Fitting a helical minibinder to chloramphenicol acetyltransferase

This site on bacterial chloramphenicol acetyltransferase mixes two kinds of chemistry. Exposed leucine, proline and tryptophan side chains lie among arginines and aspartates, so a binder must cover greasy surface while accommodating charges that are costly to pull out of water.

The target sequence: MLDFPAKVWRYLKRQVTSRLVKMGDHSYGFPVVDAWTPSDRCSIGKFCAIAPDVRIITGGEHRMDWVSTFPFRVRFRLPGAGRDGHPGSRGPVVLGNDVWIGQGARILSGVRVGNGAVVGAYAVVTKDVPDYAVVAGNPAQLIRYRFDPETIQALLKIAWWDWPLEKILRHVDLLCSDRIQEFIAAARGEDQKPKA

The starting binder, 87 residues long: GREAFDELLDEILIILLRLMEEIEEGEKKGIKSVFTEIEKKAIRETMEEKMARLEELLAEIDSDEEDAQQVEDFAKAHETFMKYVER

Modelled complex:
Amino acid sequence: MLDFPAKVWRYLKRQVTSRLVKMGDHSYGFPVVDAWTPSDRCSIGKFCAIAPDVRIITGGEHRMDWVSTFPFRVRFRLPGAGRDGHPGSRGPVVLGNDVWIGQGARILSGVRVGNGAVVGAYAVVTKDVPDYAVVAGNPAQLIRYRFDPETIQALLKIAWWDWPLEKILRHVDLLCSDRIQEFIAAARGEDQKPKA
Amino acid sequence: GREAFDELLDEILIILLRLMEEIEEGEKKGIKSVFTEIEKKAIRETMEEKMARLEELLAEIDSDEEDAQQVEDFAKAHETFMKYVER
Repeated sequence: MLDFPAKVWRYLKRQVTSRLVKMGDHSYGFPVVDAWTPSDRCSIGKFCAIAPDVRIITGGEHRMDWVSTFPFRVRFRLPGAGRDGHPGSRGPVVLGNDVWIGQGARILSGVRVGNGAVVGAYAVVTKDVPDYAVVAGNPAQLIRYRFDPETIQALLKIAWWDWPLEKILRHVDLLCSDRIQEFIAAARGEDQKPKA
Repeated sequence: GREAFDELLDEILIILLRLMEEIEEGEKKGIKSVFTEIEKKAIRETMEEKMARLEELLAEIDSDEEDAQQVEDFAKAHETFMKYVER
């Protein structure tokens, strides 16, 4: 790559990503977002871990309900290109909070990935992923939930990702452990402490 | 208004990104002239129209120096890419 064009191209890629992707506090990773129109957006909640080589495909769908799936106006740059119903999208991609997206995963347009969900490496996610679900494969299928339903509901109600950071860090020894019920009890104790 | 300005700016960025990707793919395959003459003309006309509209909208909104700098940066990026589109 020529030095000057490479710098301009990297700048433009960063501008597209920063304008079309909203990433919540403390989330990390650099997913590639494939967008074709300004409405092809992606939002990512708080405390998400996005592994390398993740791709989020927010649009670019062809019309299988047309006589041809070939995008003649776009490819031949005819009048009306981009305004004739192609390219399509099933809608924006939305990742919740505390989500782990494994290396090489693909998330298709319109997918919502719930809070606490896990997407396995190289999975192709074509449908919504419920809160605290673990999905894998192509197409991605439910493997299991991280916790039983009562525990999931408690964690969703606690919503620790919305706490002030200092409160979160005070609970790090429980957050970074398998002592789930102790964490829930500690969180509920904070909410139910007697008024002094 | 402001929503139209932001949407058009996003649209222009996506077009430039897609053009860049086509040019980069061509270079990896050793293809110097990626676009036909008909395509070059259509790209030029489309981008000129959109850039002119963007400048129109910039004048209509309560813009600041950051908005104006973004438009100028886009104009420079467009000019740079058109050289590669038209080679």

All structures and binding outcomes here are computed, not measured. Each design makes replacements in the running best, initially the starting binder, and is compared with it. Residues belong to the binder unless marked as the target's.

1. Does M20L+E39D weaken or strengthen predicted binding? Neither; it holds steady. On helix 1, leucine 20 rests against target W9 as methionine does. On helix 2, the shorter aspartate 39 keeps the salt bridge to target R77 but gives up its packing there. Both replacements preserve the side chain's character, which probably explains the tolerance. The starting binder remains the running best.

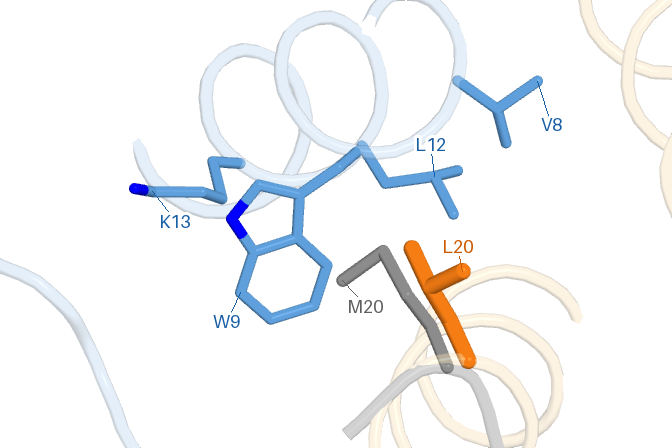
M20L beside target V8, W9, L12 and K13, with the old side chain gray, the new one orange and target residues blue. These views use one predicted model apiece and draw its polar contacts as dashes; only those that persist from model to model count as bonds in the text.

2. How does E7Y+E24M fare? Predicted binding improves. Tyrosine 7 keeps the glutamate's contact with target P38, while methionine 24, further along helix 1, trades target W9 for P5 and A6. Binder L17 also gains target L12. Uncharged side chains plausibly suit these nonpolar partners better than carboxylates do, though neither replacement can be credited alone. Both carry forward.

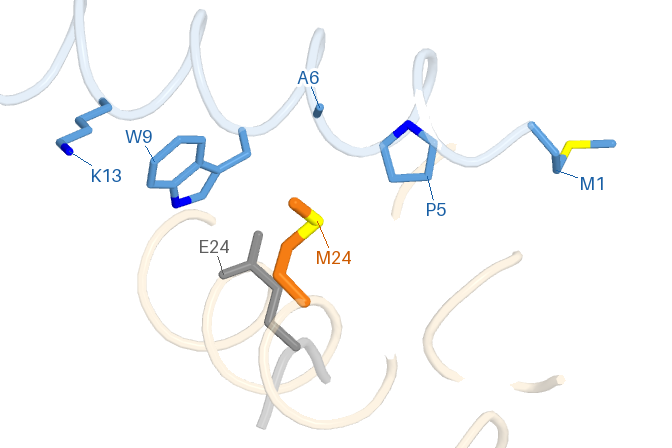
E24M with target P5, A6, W9 and K13.

3. Is the expected effect of I14Y+R18F on affinity positive, negative or null? Strongly negative. In the running best, I14 on helix 1 nestles among target L20, W36, T37 and P38, while R18 lies against target W36 and hydrogen-bonds to the backbone of target A35. The variant cannot be placed reliably. Tyrosine may be too bulky for that niche, and phenylalanine cannot supply the hydrogen bond. Neither is kept.

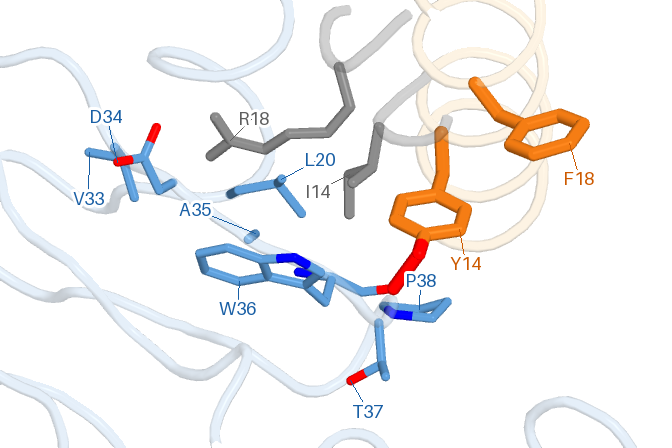
I14Y+R18F with target L20 and the stretch from V33 to P38.

4. Is E21H+E49S predicted to give the better binder? No, a worse one, so it is set aside. Histidine 21 on helix 1 touches target W9 just as glutamate does, and position 49 on helix 2 has no lasting target contact with either side chain. The contacts do not explain the decline.

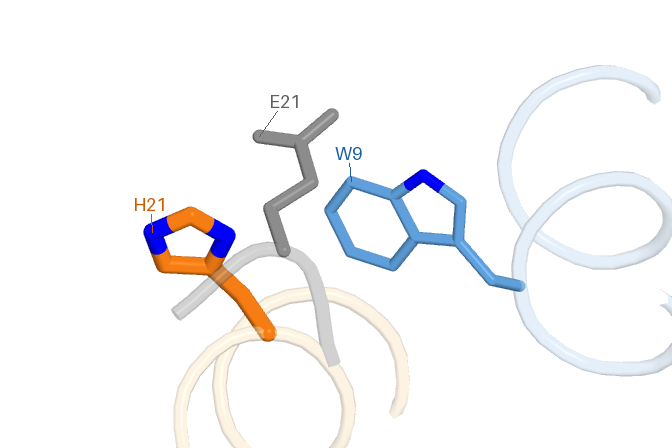
E21H beside target W9.

5. Does F81V+Y84L weaken or strengthen modelled binding? It strengthens it greatly. On helix 3, F81 has no consistent partner in the running best, whereas valine grazes target V8 and L12. Leucine 84 keeps the tyrosine's contact with target P5 but lets go of target F4. Meanwhile A77 reaches target Y11 and T80 reaches target V8, suggesting that the smaller pair lets the helix settle closer. This becomes the running best.

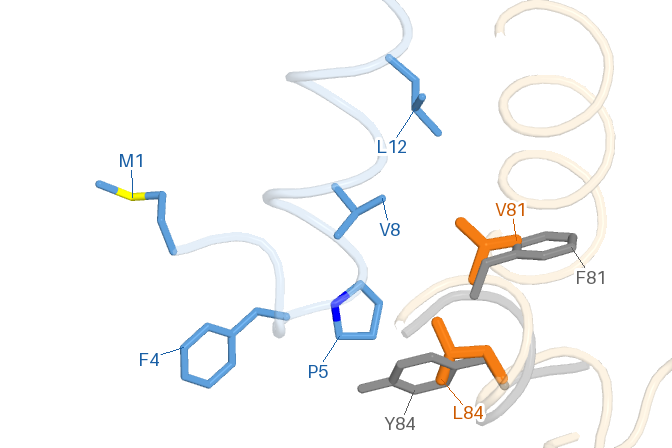
F81V+Y84L with target F4, P5, V8 and L12.

6. What is the computed outcome of K28E+A42R? Essentially unchanged binding. Position 28 on helix 1 finds no regular partner with either charge. On helix 2, A42 only brushes target R77, while arginine lies against it and hydrogen-bonds to its backbone. The cost of bringing two positive side chains together may offset that gain. The running best stands.

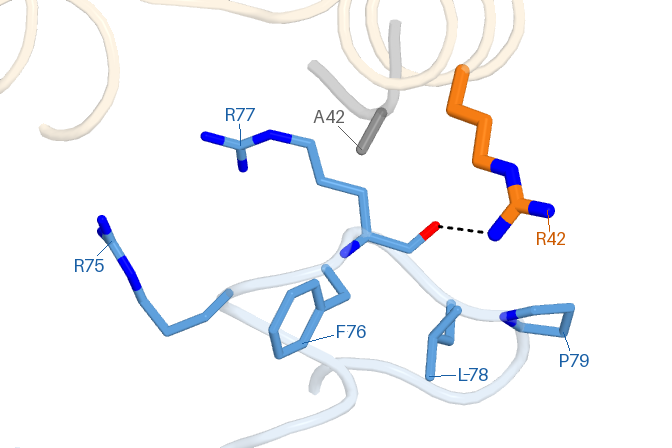
A42R with the target stretch from R75 to P79.

7. Is the predicted effect of L9E+V81F on affinity positive, negative or null? Sharply negative. In the running best, L9 on helix 1 leans on target R19 and V81 skims target V8 and L12; the variant has no dependable bound arrangement. Restoring phenylalanine may undo the fit of helix 3, or glutamate may be a poor substitute for leucine's nonpolar surface, even near an arginine. Both are dropped.

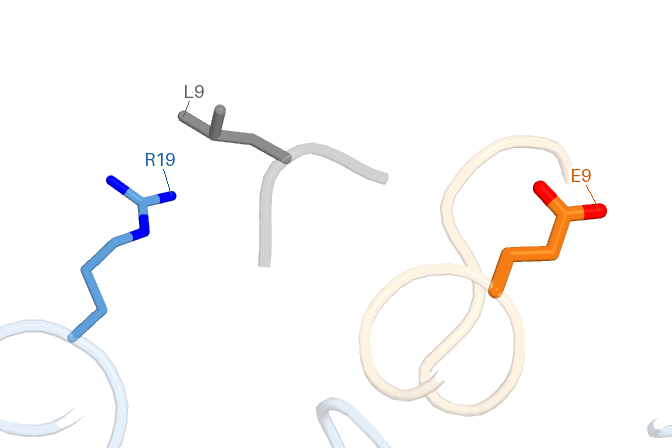
L9E near target R19, with the variant laid onto the earlier design's pose.

8. Is D6W+L9D expected to bind better? No, far worse, and it is discarded. Both original helix 1 residues engage target R19, D6 through a salt bridge and L9 through packing. The variant's placement is too uncertain to assign new contacts. An acid at position 9 is common to this design and the previous one, which makes it a suspect, but neither isolates it.

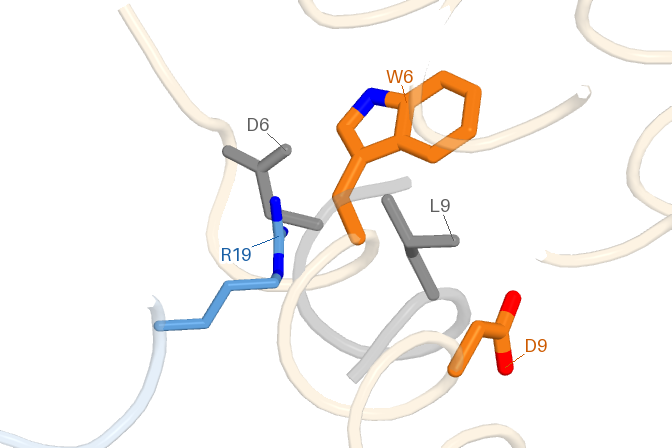
D6W+L9D near target R19, with the variant superimposed on the earlier design's pose.

9. Does D10L+L17Y weaken or strengthen predicted binding? It strengthens it. Leucine 10 on helix 1 surrenders salt bridges to target R19 and R41 but still lies against target R19, L20 and P38. Tyrosine 17 keeps target L12 and K13 and exchanges V16 for W9. Binder D6 and L9 lose target R19, while D73 gains target Y11. Nonpolar and aromatic packing apparently outweighs the lost salt bridges, which often contribute little when exposed to water. Both replacements join the running best.

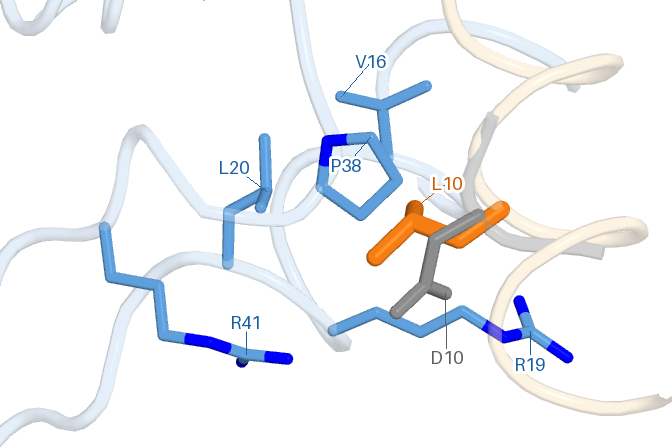
D10L with target V16, R19, L20, P38 and R41.

10. How does L10I+L16Q turn out? Modelled binding is impaired. Isoleucine 10 retains target P38 but loses R19 and L20, perhaps because branching nearer the backbone changes its reach. Glutamine 16, also on helix 1, still meets target L12 but offers a polar amide to a greasy neighbour. Either could be responsible, and neither is kept.

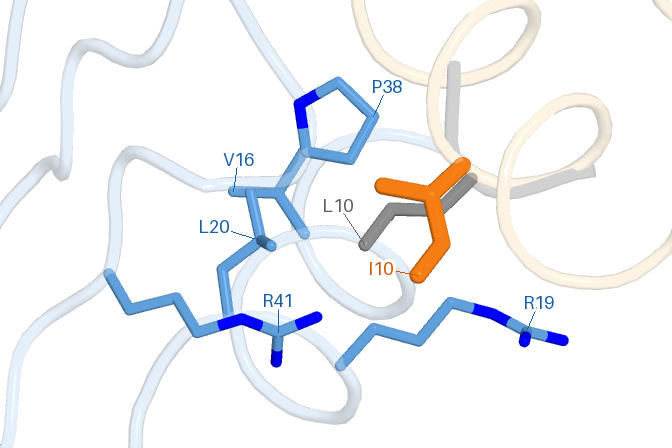
L10I with target V16, R19, L20, P38 and R41.

11. Is the computed effect of R18L+A42V on affinity positive, negative or null? Heavily negative. R18 in the running best holds the target through a salt bridge to D34, a hydrogen bond to the A35 backbone and packing against W36. Leucine keeps none of these, and valine 42 loses the alanine's contact with target R77. Losing the arginine seems the likelier cause, though valine may contribute. The running best is unchanged.

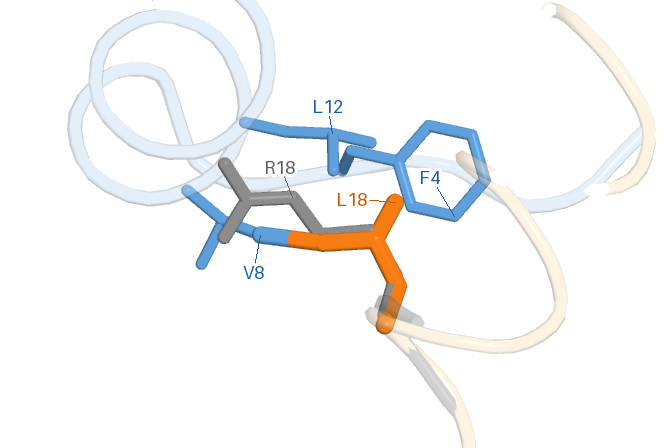
R18L with target F4, V8 and L12, the old binder laid onto the new pose.

12. Is L13N+E45M predicted to be the better binder? No, it is worse and goes no further. L13 on helix 1 contacts target Q15 and R19; asparagine instead touches target Q15 and V16 and hydrogen-bonds to the backbone of target L12 and V16. On helix 2, methionine 45 forfeits a salt bridge to target R77. The new hydrogen bonds may not repay that loss and the cost of burying an amide.

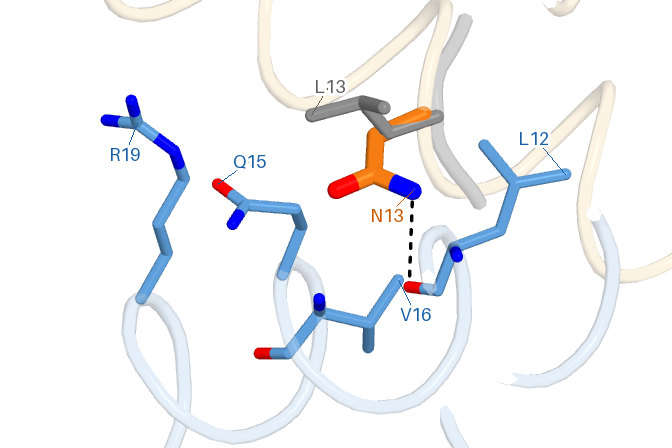
L13N with target L12, Q15, V16 and R19.

13. Does V81I+L84E weaken or strengthen expected binding? It weakens it severely, leaving no trustworthy model of the complex. In the running best, V81 lightly meets target V8 and L12, and L84 covers target P5. Extra bulk at 81 could crowd helix 3, and a charge at 84 probably suits the proline ring poorly. Neither carries forward.

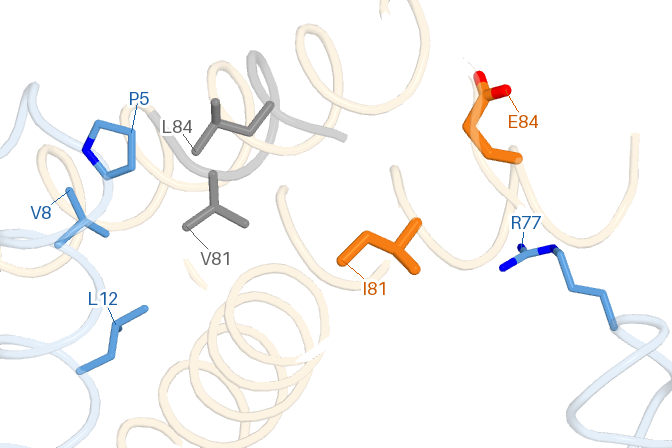
V81I+L84E with target P5, V8, L12 and R77, the variant laid onto the earlier design's pose.

14. What does Y17V+R18M do to predicted binding? It impairs it greatly. Valine 17 keeps target L12 and K13 but falls short of W9. Methionine 18 only grazes target W36, losing the bonds to D34 and A35. As in design 11, removing R18 accompanies a large drop, suggesting that its charged tip matters, although a second replacement again shares the blame. Both are rejected.

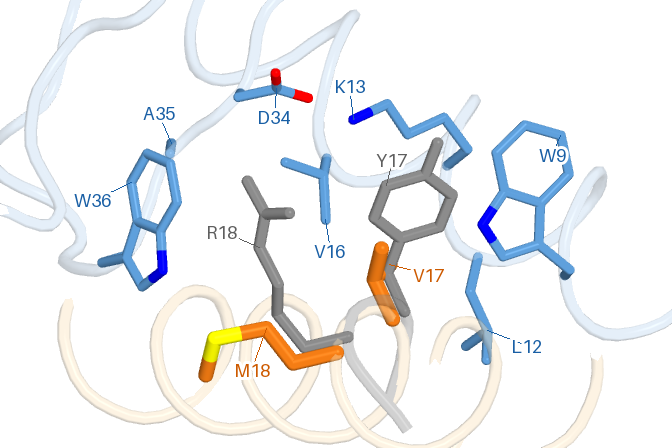
Y17V+R18M with target W9, L12, K13, V16, D34, A35 and W36.

15. Is the modelled effect of D73L+K76M on affinity positive, negative or null? Roughly null. On helix 3, leucine 73 sits against target Y11 as aspartate does, while methionine 76 loses the lysine's contact with target L2. Binder E21 gains a hydrogen bond to target W9. These changes may be minor or may cancel, and the running best stays.

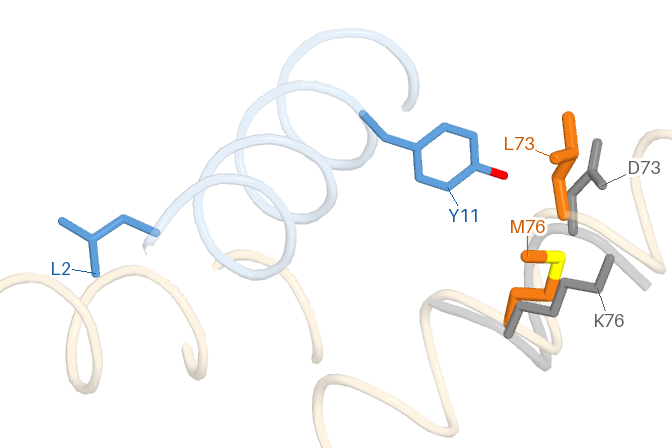
D73L+K76M with target L2 and Y11.

16. Is E21L+L84I predicted to bind better? No, worse. Leucine 21 keeps target W9 and removes a negative charge close to target D34, which might seem helpful, and isoleucine 84 keeps target P5. Nearby packing shifts, however: L13 trades target R19 for L12 and V16, I14 loses target V16 as Y17 gains it, and M20 loses target P5. No clear cause emerges, and the pair is dropped.

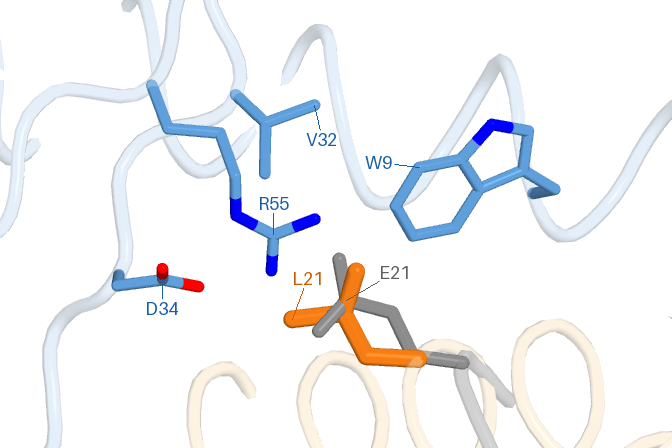
E21L with target W9, V32, D34 and R55.

17. What is the expected outcome of E39D+D73M? Binding is about the same. Aspartate 39 moves the salt bridge from target R75 to R77, and methionine 73 maintains the contact with target Y11. Together with designs 1 and 15, this suggests that either acid serves at 39 and that 73 accepts varied side chains. The running best is retained.

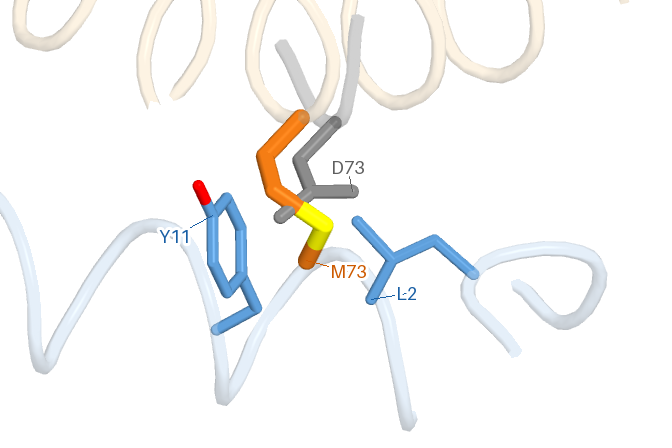
D73M with target L2 and Y11.

The best overall is design 9, which carries E7Y+D10L+L17Y+E24M+F81V+Y84L and is predicted, with a confidently modelled interface, to bind far better than the starting binder.

Its sequence: GREAFDYLLLEILIILYRLMEEIMEGEKKGIKSVFTEIEKKAIRETMEEKMARLEELLAEIDSDEEDAQQVEDFAKAHETVMKLVER

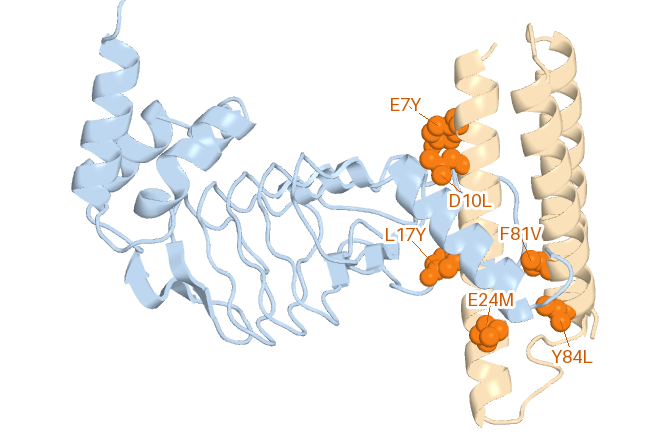
The whole final complex, with the target pale blue, the binder pale orange and side chains that differ from the start as orange spheres.

The predictions favor a largely nonpolar face on helix 1. It includes tyrosine at 7 and leucine at 10 near target P38, leucines at 13 and 16 along the target helix, isoleucine at 14 between target L20 and the W36 loop, and tyrosine at 17 with methionines at 20 and 24 around target W9. Within that face they favor arginine at 18, bonded to target D34 and A35. Helix 3 does best with compact hydrophobic residues, valine at 81 and leucine at 84, while helix 2 offers acids at 39 and 45 to target R75 and R77. Positions 28, 73 and 76 appear tolerant.

Because replacements come in pairs, preferences at single positions remain inferences. With that caution, the predictions argue against removing R18, placing aromatic rings at 14 or 81, putting acids at 9 or 84, introducing polar amides at 13 or 16, and exchanging E21 for histidine or leucine.